Engineer: The target is a nuclear transport factor 2 family protein from Nitrobacteraceae: MTENIRALFDRWERVWHEGRFDLIPDCVGSHYIRHDERGDRTVTRDEYAAELHTVHQDRPGIRVVVYDHSFSTDRAWFRFAFVWPDPTTGEKRSRAGMQSYRIEGGKLAETWITMLNLGTAWADEPQISWTRRKT

The starting binder is a nanobody: QVQLQESGGGLVQAGGSLRLSCAASGSINPNNYMGWYRQAPGKQRELLASINGFGTTKYADSVKDRFTISRDNAKNTVYLQINSLKPEDTAVYYCNSFFHFKLDDSDDYWGQGTQVTVSS

The predicted pose of the binder on its target:
Amino acid sequence: MTENIRALFDRWERVWHEGRFDLIPDCVGSHYIRHDERGDRTVTRDEYAAELHTVHQDRPGIRVVVYDHSFSTDRAWFRFAFVWPDPTTGEKRSRAGMQSYRIEGGKLAETWITMLNLGTAWADEPQISWTRRKT
Amino acid sequence: QVQLQESGGGLVQAGGSLRLSCAASGSINPNNYMGWYRQAPGKQRELLASINGFGTTKYADSVKDRFTISRDNAKNTVYLQINSLKPEDTAVYYCNSFFHFKLDDSDDYWGQGTQVTVSS
């Protein structure tokens, strides 16, 4: 069970960091419930794919850096930061946060995300990848 | 960055209709939601409807069968058709633009509002 979640987030990392948007159907359920500071919403897979495309267009070089994670049967928890160069100035921007997911049918079904203010970062070393800690 | 200008408000008799417009200066991001809110005196601002550039809409239950949101991407403009108006619809109507994947304050904009007054 944990191996299925690792495979899911390995694919999700490739979507984010390698531009493998072709993998989105293997990562995201047909509908995806999102809970964040703007409130609750449900998006279709296609709507969310378009959102991710826009995120990368507007902020080229954006990365999701993971510092810690925990997996259980149908849940995943991450301590992370968004990191991107400012599109106008090139200045490094970041926002630290925490995110959890509910997994259903091997795909992302629901997520809760909270972030600290712009300019925040975790001080410790990040993981090798989203699913792999440094030894 | 993006500036929003509402228009189309005014005085209308109960049972009447108005079409509110919200023109955006700047590029419309297809994933930005454009939304309409209203605020009556002494009340909290309430979300009425939202739409993105792909046509995905959301409505408050209170207005769902009387109000229609639409978007003209060529004009960078979002409309709210408000039908069967009642005196309780009297409020200032605000347009906003937001991207749900918020990373910084540049993802959120508000207009100054347009008054709708419904007389009996």

Where do they meet?

Analyst: The target offers a helix carrying E47, A50, E51, T54 and V55, a hydrophobic patch around W16, F82 and W84, and the arginines R38, R41, R59 and R95. The binder's CDR1 and CDR2 loops meet the helix, while CDR3 reaches the patch and the arginines. Every structure and outcome here is computed, not measured. Numbering is sequential along each chain, with no antibody scheme. Swaps are always in the binder, and the residues they touch are the target's.

Engineer: The first round is N29S+H100Y. N29 rests against target T54, while H100 touches R38 and hydrogen-bonds to R41. After these swaps, how well is the nanobody predicted to bind?

Analyst: Probably about as well as before, so the starting design remains the parent, meaning the best so far. S29 hydrogen-bonds to T54. Y100 lies against both arginines without the bond to R41, which may be dispensable or compensated for.

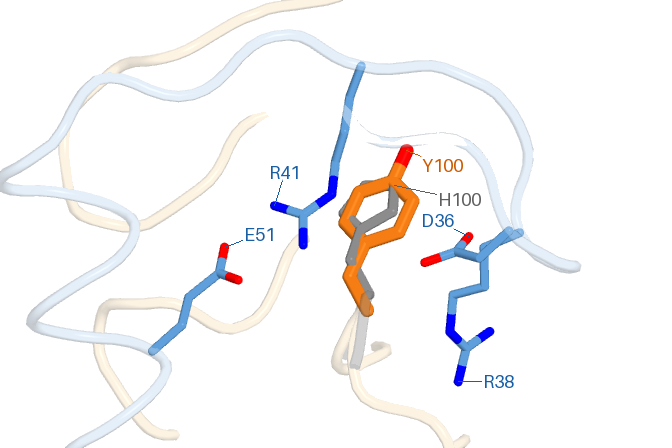
H100Y beside target D36, R38, R41 and E51, with the old side chain gray, the new one orange and target residues blue. These views use one predicted model apiece and draw its polar contacts as dashes; only those that persist from model to model count as bonds in the text.

Engineer: F98 in CDR3 leans on target R38. Does F98L compromise predicted binding?

Analyst: No, it matches the parent, which stays. Leucine only grazes R38, suggesting that an aromatic ring is not essential here.

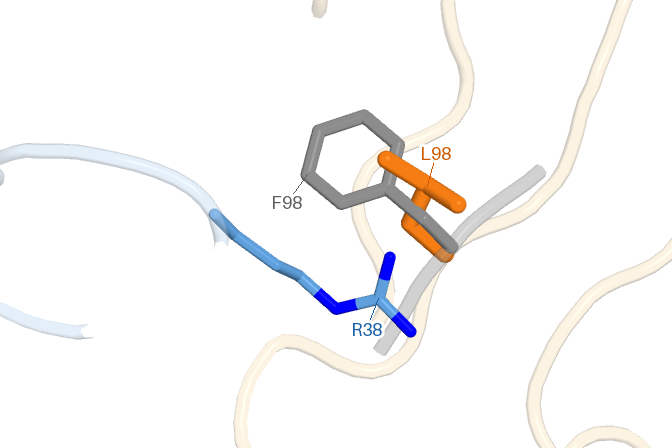
F98L next to target R38.

Engineer: F98Y+F101V changes that R38 contact along with F101, which touches target W16, V55 and F82. Does modelled recognition improve?

Analyst: No, it is essentially unaffected, and neither swap is kept. Y98 still meets R38, while V101 retains only F82. Binder D104 gains target L118 and K102 loses its E37 salt bridge, so gains and losses may balance.

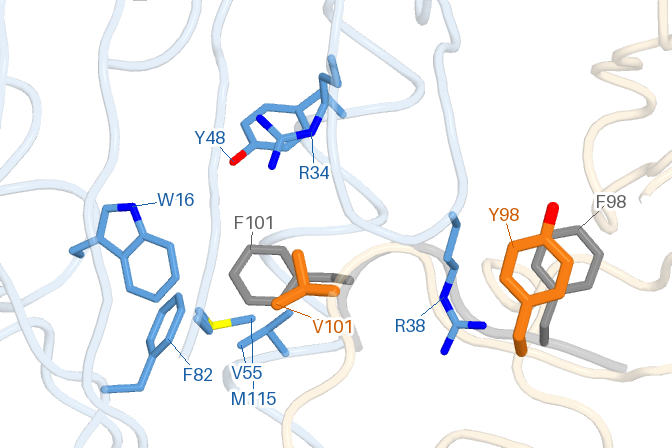
F98Y+F101V among target W16, R34, R38, Y48, V55, F82 and M115.

Engineer: F98G+F101Y replaces the same rings, at R38 and the hydrophobic patch. How well is this version expected to bind?

Analyst: Probably less well, so it is dropped. The prediction settles on no reliable placement, leaving no contacts to interpret. Glycine could loosen the loop, or tyrosine's hydroxyl could suit the patch poorly, but neither effect is isolated.

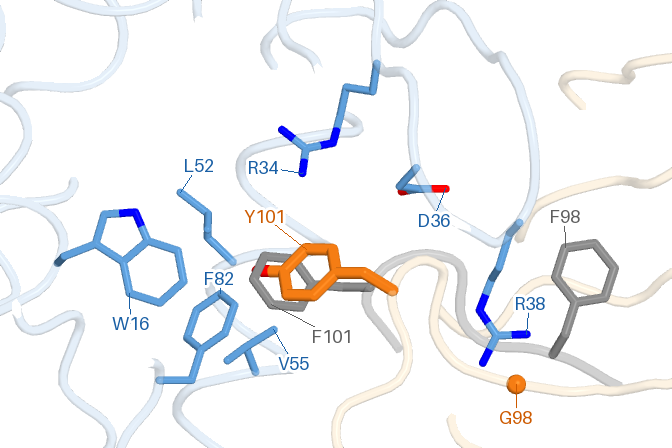
F98G+F101Y with target W16, R34, D36, R38, L52, V55 and F82.

Engineer: Next is N31Y+K102H. N31 touches target A50 and E51 and hydrogen-bonds to T54. K102 pairs with E37 but sits near the like-charged R38. Does predicted binding suffer?

Analyst: No, it holds level, and the parent stays. Y31 keeps only A50. H102 trades the salt bridge for a hydrogen bond to R38 and preserves a backbone bond to R95. Reduced repulsion may offset the losses.

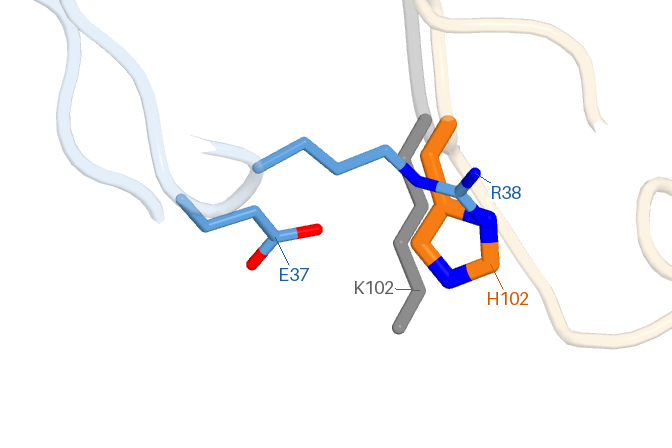
K102H beside target E37 and R38.

Engineer: Does N29S alone, at the contact with target T54, improve predicted recognition?

Analyst: No, recognition is about the same, and the swap is left behind. Serine hardly reaches T54, and binder K102 loses its bridge to E37. Neither contact appears decisive.

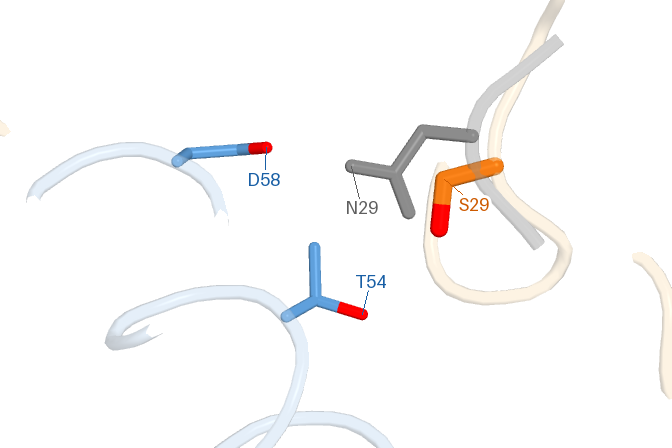
N29S near target T54 and D58.

Engineer: N31 meets target A50, E51 and T54, and T56 in CDR2 hydrogen-bonds to E47. After N31T+T56S, what is the prediction for binding?

Analyst: Probably better than before, and this becomes the parent. T31 preserves asparagine's contacts, while S56 only brushes E47. Binder F101 shifts from target F82 to Y48 and L52, and D104 gains L118. The loops may seat better, though neither swap can take the credit alone.

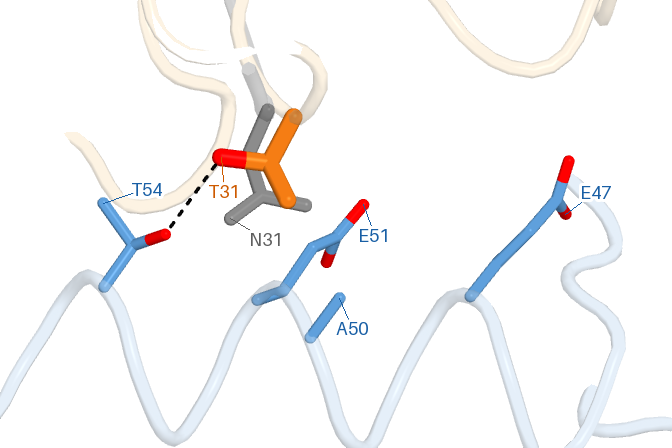
N31T against target E47, A50, E51 and T54.

Engineer: In this parent, H100 hydrogen-bonds to target D36 and R41 and lies against R38. Does H100P compromise modelled binding?

Analyst: No, it's an improvement, and it carries forward. P100 touches E51, and its backbone hydrogen-bonds to R34 and R41. Elsewhere, binder Y33 gains R41 and N52 bonds to E47. Proline restricts the backbone, so it may hold CDR3 in a shape that fits.

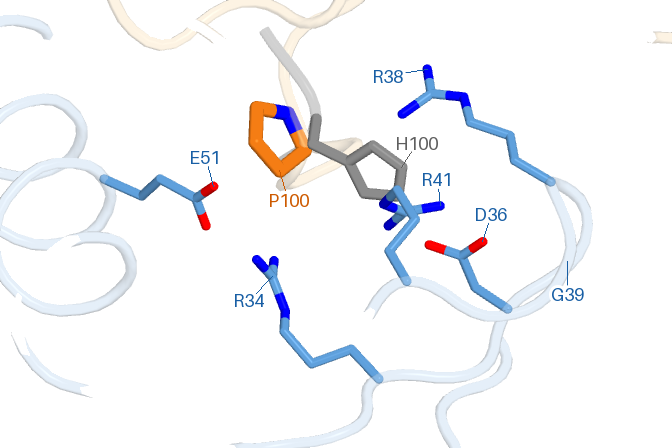
H100P among target R34, D36, R38, G39, R41 and E51.

Engineer: T31 holds target A50, E51 and T54, while K102 bridges to E37 and touches R38 and R95. Does T31Y+K102D confer better predicted recognition?

Analyst: No, recognition worsens, and the pair is dropped. Y31 again keeps only A50, and D102 pairs with R59 instead of E37. The lost helix contacts could be responsible, as could the reversed charge pulling CDR3 out of position.

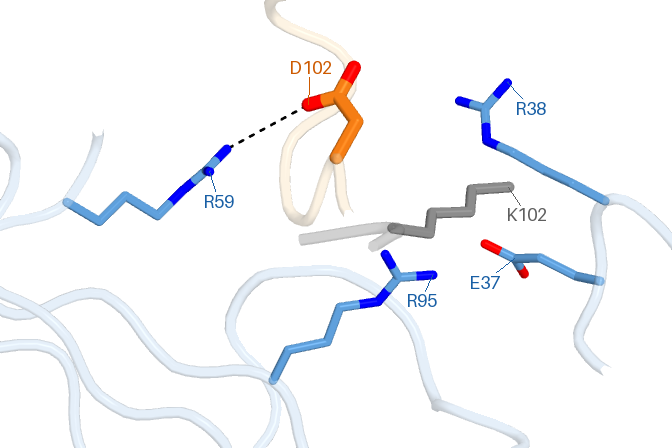
K102D with target E37, R38, R59 and R95.

Engineer: D108 in CDR3 forms a salt bridge with target R38. After D108E, how well is the binder expected to bind?

Analyst: Probably better, so E108 joins the parent. The bridge persists, although hydrogen bonds from binder N29, N52 and P100 disappear. Glutamate's extra reach may allow a more comfortable pairing, but the contacts alone don't explain the gain.

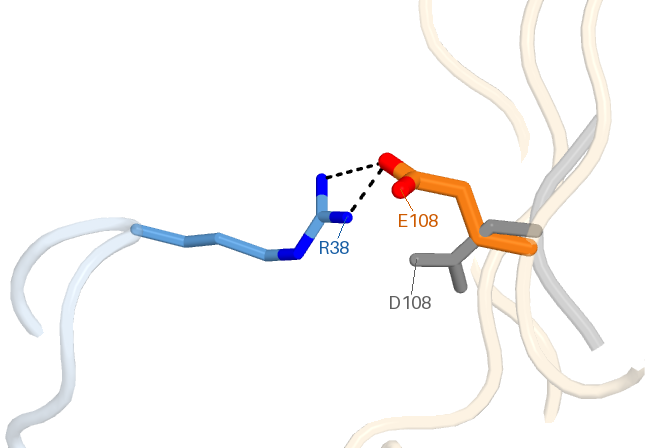
D108E facing target R38.

Engineer: T57A+K58N is in CDR2. T57 has no consistent partner, while K58 engages target D40 through a salt bridge and a bond to its backbone. Does the pair compromise predicted binding?

Analyst: No, it improves it, and both swaps are kept. N58 lies against R41 and hydrogen-bonds to the backbone of T42. Binder F99 gains a backbone bond to R38, while D104 loses its R59 bridge. A neutral amide may suit this arginine-bearing strand better than lysine, though A57 could contribute indirectly.

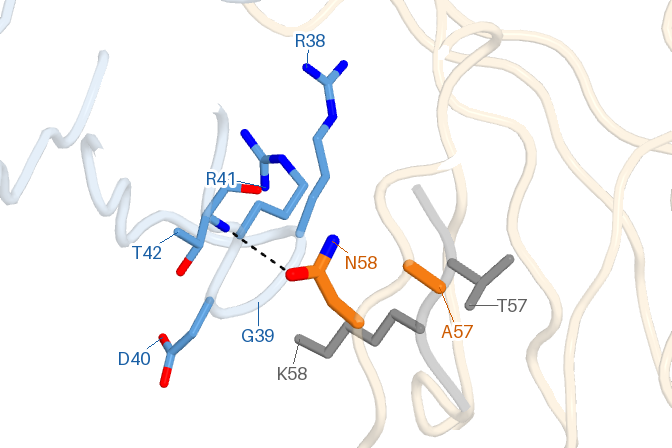
T57A+K58N near target R38, G39, D40, R41 and T42.

Engineer: Binder F54 covers E47 and A50 on the target helix. Does F54K improve modelled recognition?

Analyst: No, recognition worsens, so phenylalanine stays. Lysine touches E47 without forming a salt bridge and loses A50. The ring's broad surface probably offers more than a nearby opposite charge does.

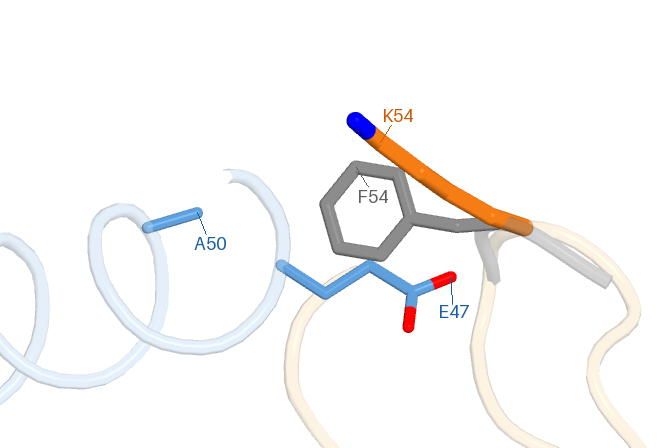
F54K beside target E47 and A50.

Engineer: In CDR1, T31 contacts target A50, E51 and T54, and Y33 rests on R41. After T31S+Y33F, how does predicted binding compare?

Analyst: Probably about the same, and the parent stands. S31 keeps only E51, while F33 holds R41 and adds V43. The added nonpolar contact may make up for what serine gives away.

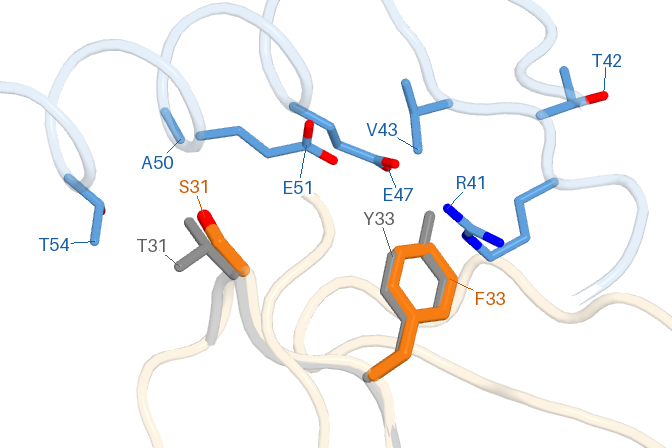
T31S+Y33F with target R41, T42, V43, E47, A50, E51 and T54.

Engineer: N52 in CDR2 hydrogen-bonds to target E47, and D105 in CDR3 forms a salt bridge with R95. Does N52S+D105Y compromise expected binding?

Analyst: Yes, severely, and it is discarded. S52 scarcely reaches E47, and Y105 offers R95 a hydrogen bond without a complementary charge. An earlier parent improves despite losing the N52 bond, which points toward D105 as the larger loss, but that remains an inference.

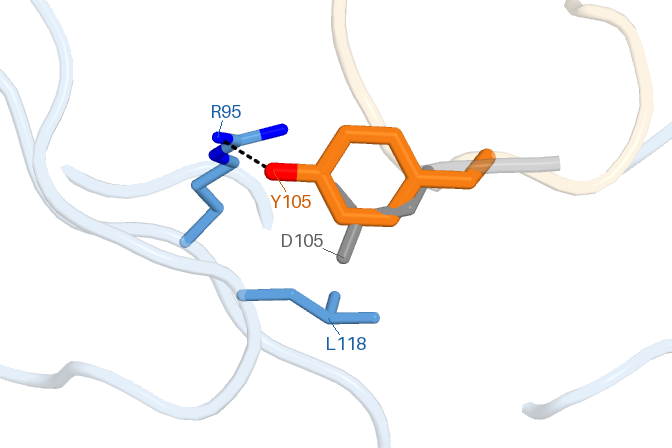
D105Y near target R95 and L118.

Engineer: N29 now only skims target T54. Does N29S improve predicted recognition in this parent?

Analyst: No, it is about unchanged, and N29 stays. Serine finds no lasting partner, as befits a peripheral position. Binder D105 loses its R95 bridge while D104 gains R59 and L118, so losing that bridge is not always costly.

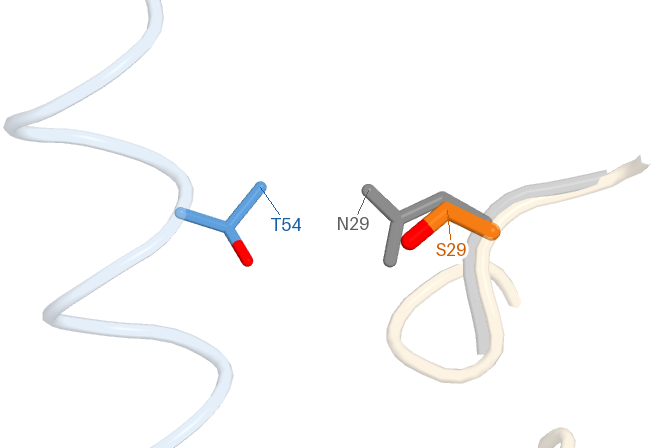
N29S beside target T54.

Engineer: F98 now lies against both target R38 and R41. After F98H, how well is the design predicted to bind?

Analyst: Probably less well, so F98 is retained. Histidine keeps R38 and hydrogen-bonds to R41, while binder T31 loses its bond to T54. With leucine and tyrosine tolerated earlier, this position seems to prefer a bulky, largely nonpolar side chain.

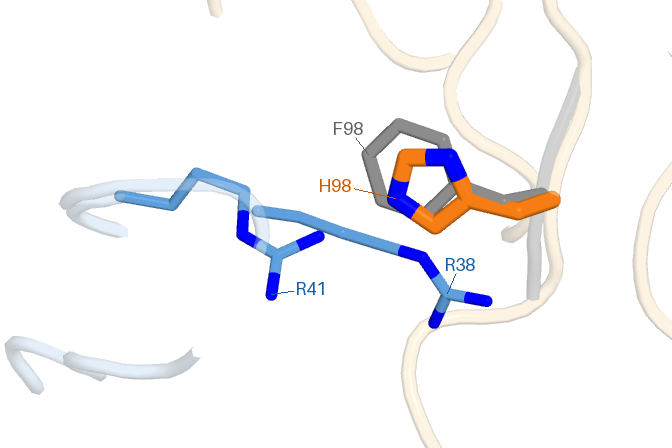
F98H with target R38 and R41.

Engineer: K102 bridges to target E37 and touches M115 and the like-charged R95. Does K102G compromise modelled binding?

Analyst: No, it matches the parent, though without replacing it. Glycine makes just a backbone bond to R95, and binder D104 picks up R59 and L118. Lysine's attraction and repulsion may roughly cancel, leaving little to lose.

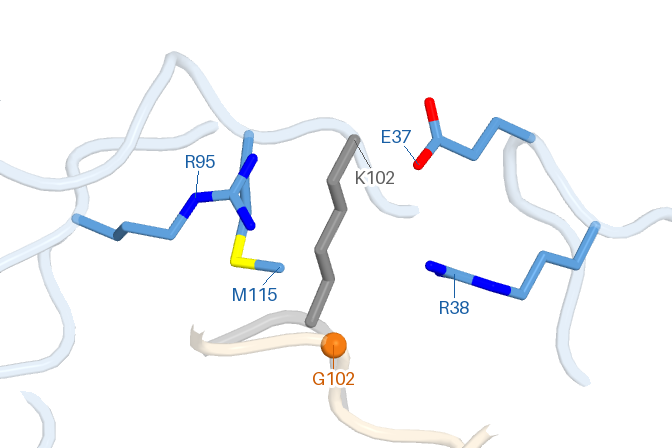
K102G among target E37, R38, R95 and M115.

Engineer: N58 meets target R41 and the T42 backbone, while L103 nestles among R59, I62, F82 and W84. Does N58E+L103W confer better predicted recognition?

Analyst: No, recognition is much the same, and the parent is kept. E58 preserves those strand contacts and adds D40. W103 adds V55 but loses a backbone bond to R95. The patch seems to accept extra bulk without clearly rewarding it.

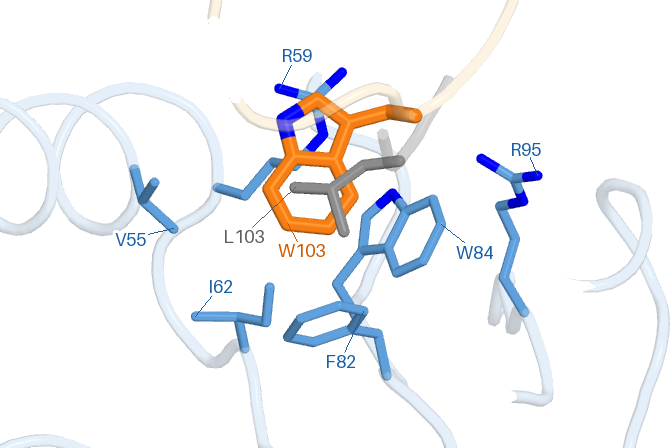
L103W among target V55, R59, I62, F82, W84 and R95.

Engineer: Which design comes out best overall?

Analyst: The one carrying N31T+T56S+T57A+K58N+H100P+D108E. It is predicted to bind far better than the start, and its interface is modelled with confidence.

Its sequence is: QVQLQESGGGLVQAGGSLRLSCAASGSINPTNYMGWYRQAPGKQRELLASINGFGSANYADSVKDRFTISRDNAKNTVYLQINSLKPEDTAVYYCNSFFPFKLDDSDEYWGQGTQVTVSS

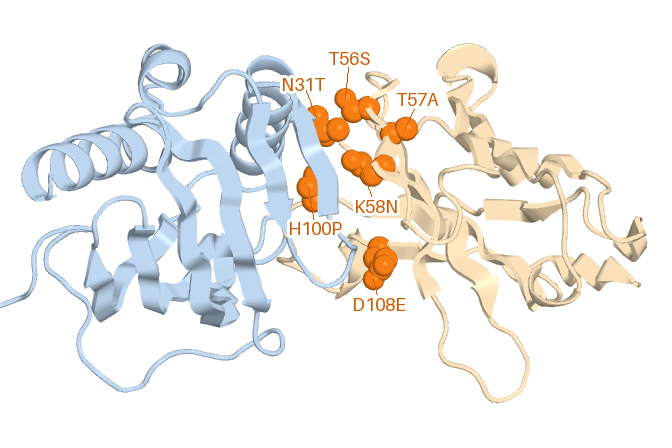
The final complex, with the target pale blue, the binder pale orange and side chains that differ from the start as orange spheres.

Engineer: What does this target want from a binder?

Analyst: The predictions favor a CDR3 with a hydrophobic center followed by acids. Binder F99 and F101 cover the target helix, F101 also reaches W16, and L103 meets I62, F82 and W84. Proline is favored at binder position 100, and nonpolar bulk at 98. Binder D104, D105, D107 and E108 pair with target R93, R95, R59 and R38 respectively, with glutamate preferred over aspartate at 108.

Around that core, they favor small polar residues at binder 31, 52 and 56 facing the helix, a ring at 54, and a residue at 58 that can bond to the target's T42 backbone. Only P100 and E108 are gains traced to single swaps. Binder 29 and 102 look more forgiving.

The predictions argue against lysine at 54 and histidine at 98, and against the pairs F98G+F101Y, T31Y+K102D and especially N52S+D105Y. Even on this highly charged surface, trading a well-placed nonpolar side chain for a charge or a hydrogen bond can lower predicted binding.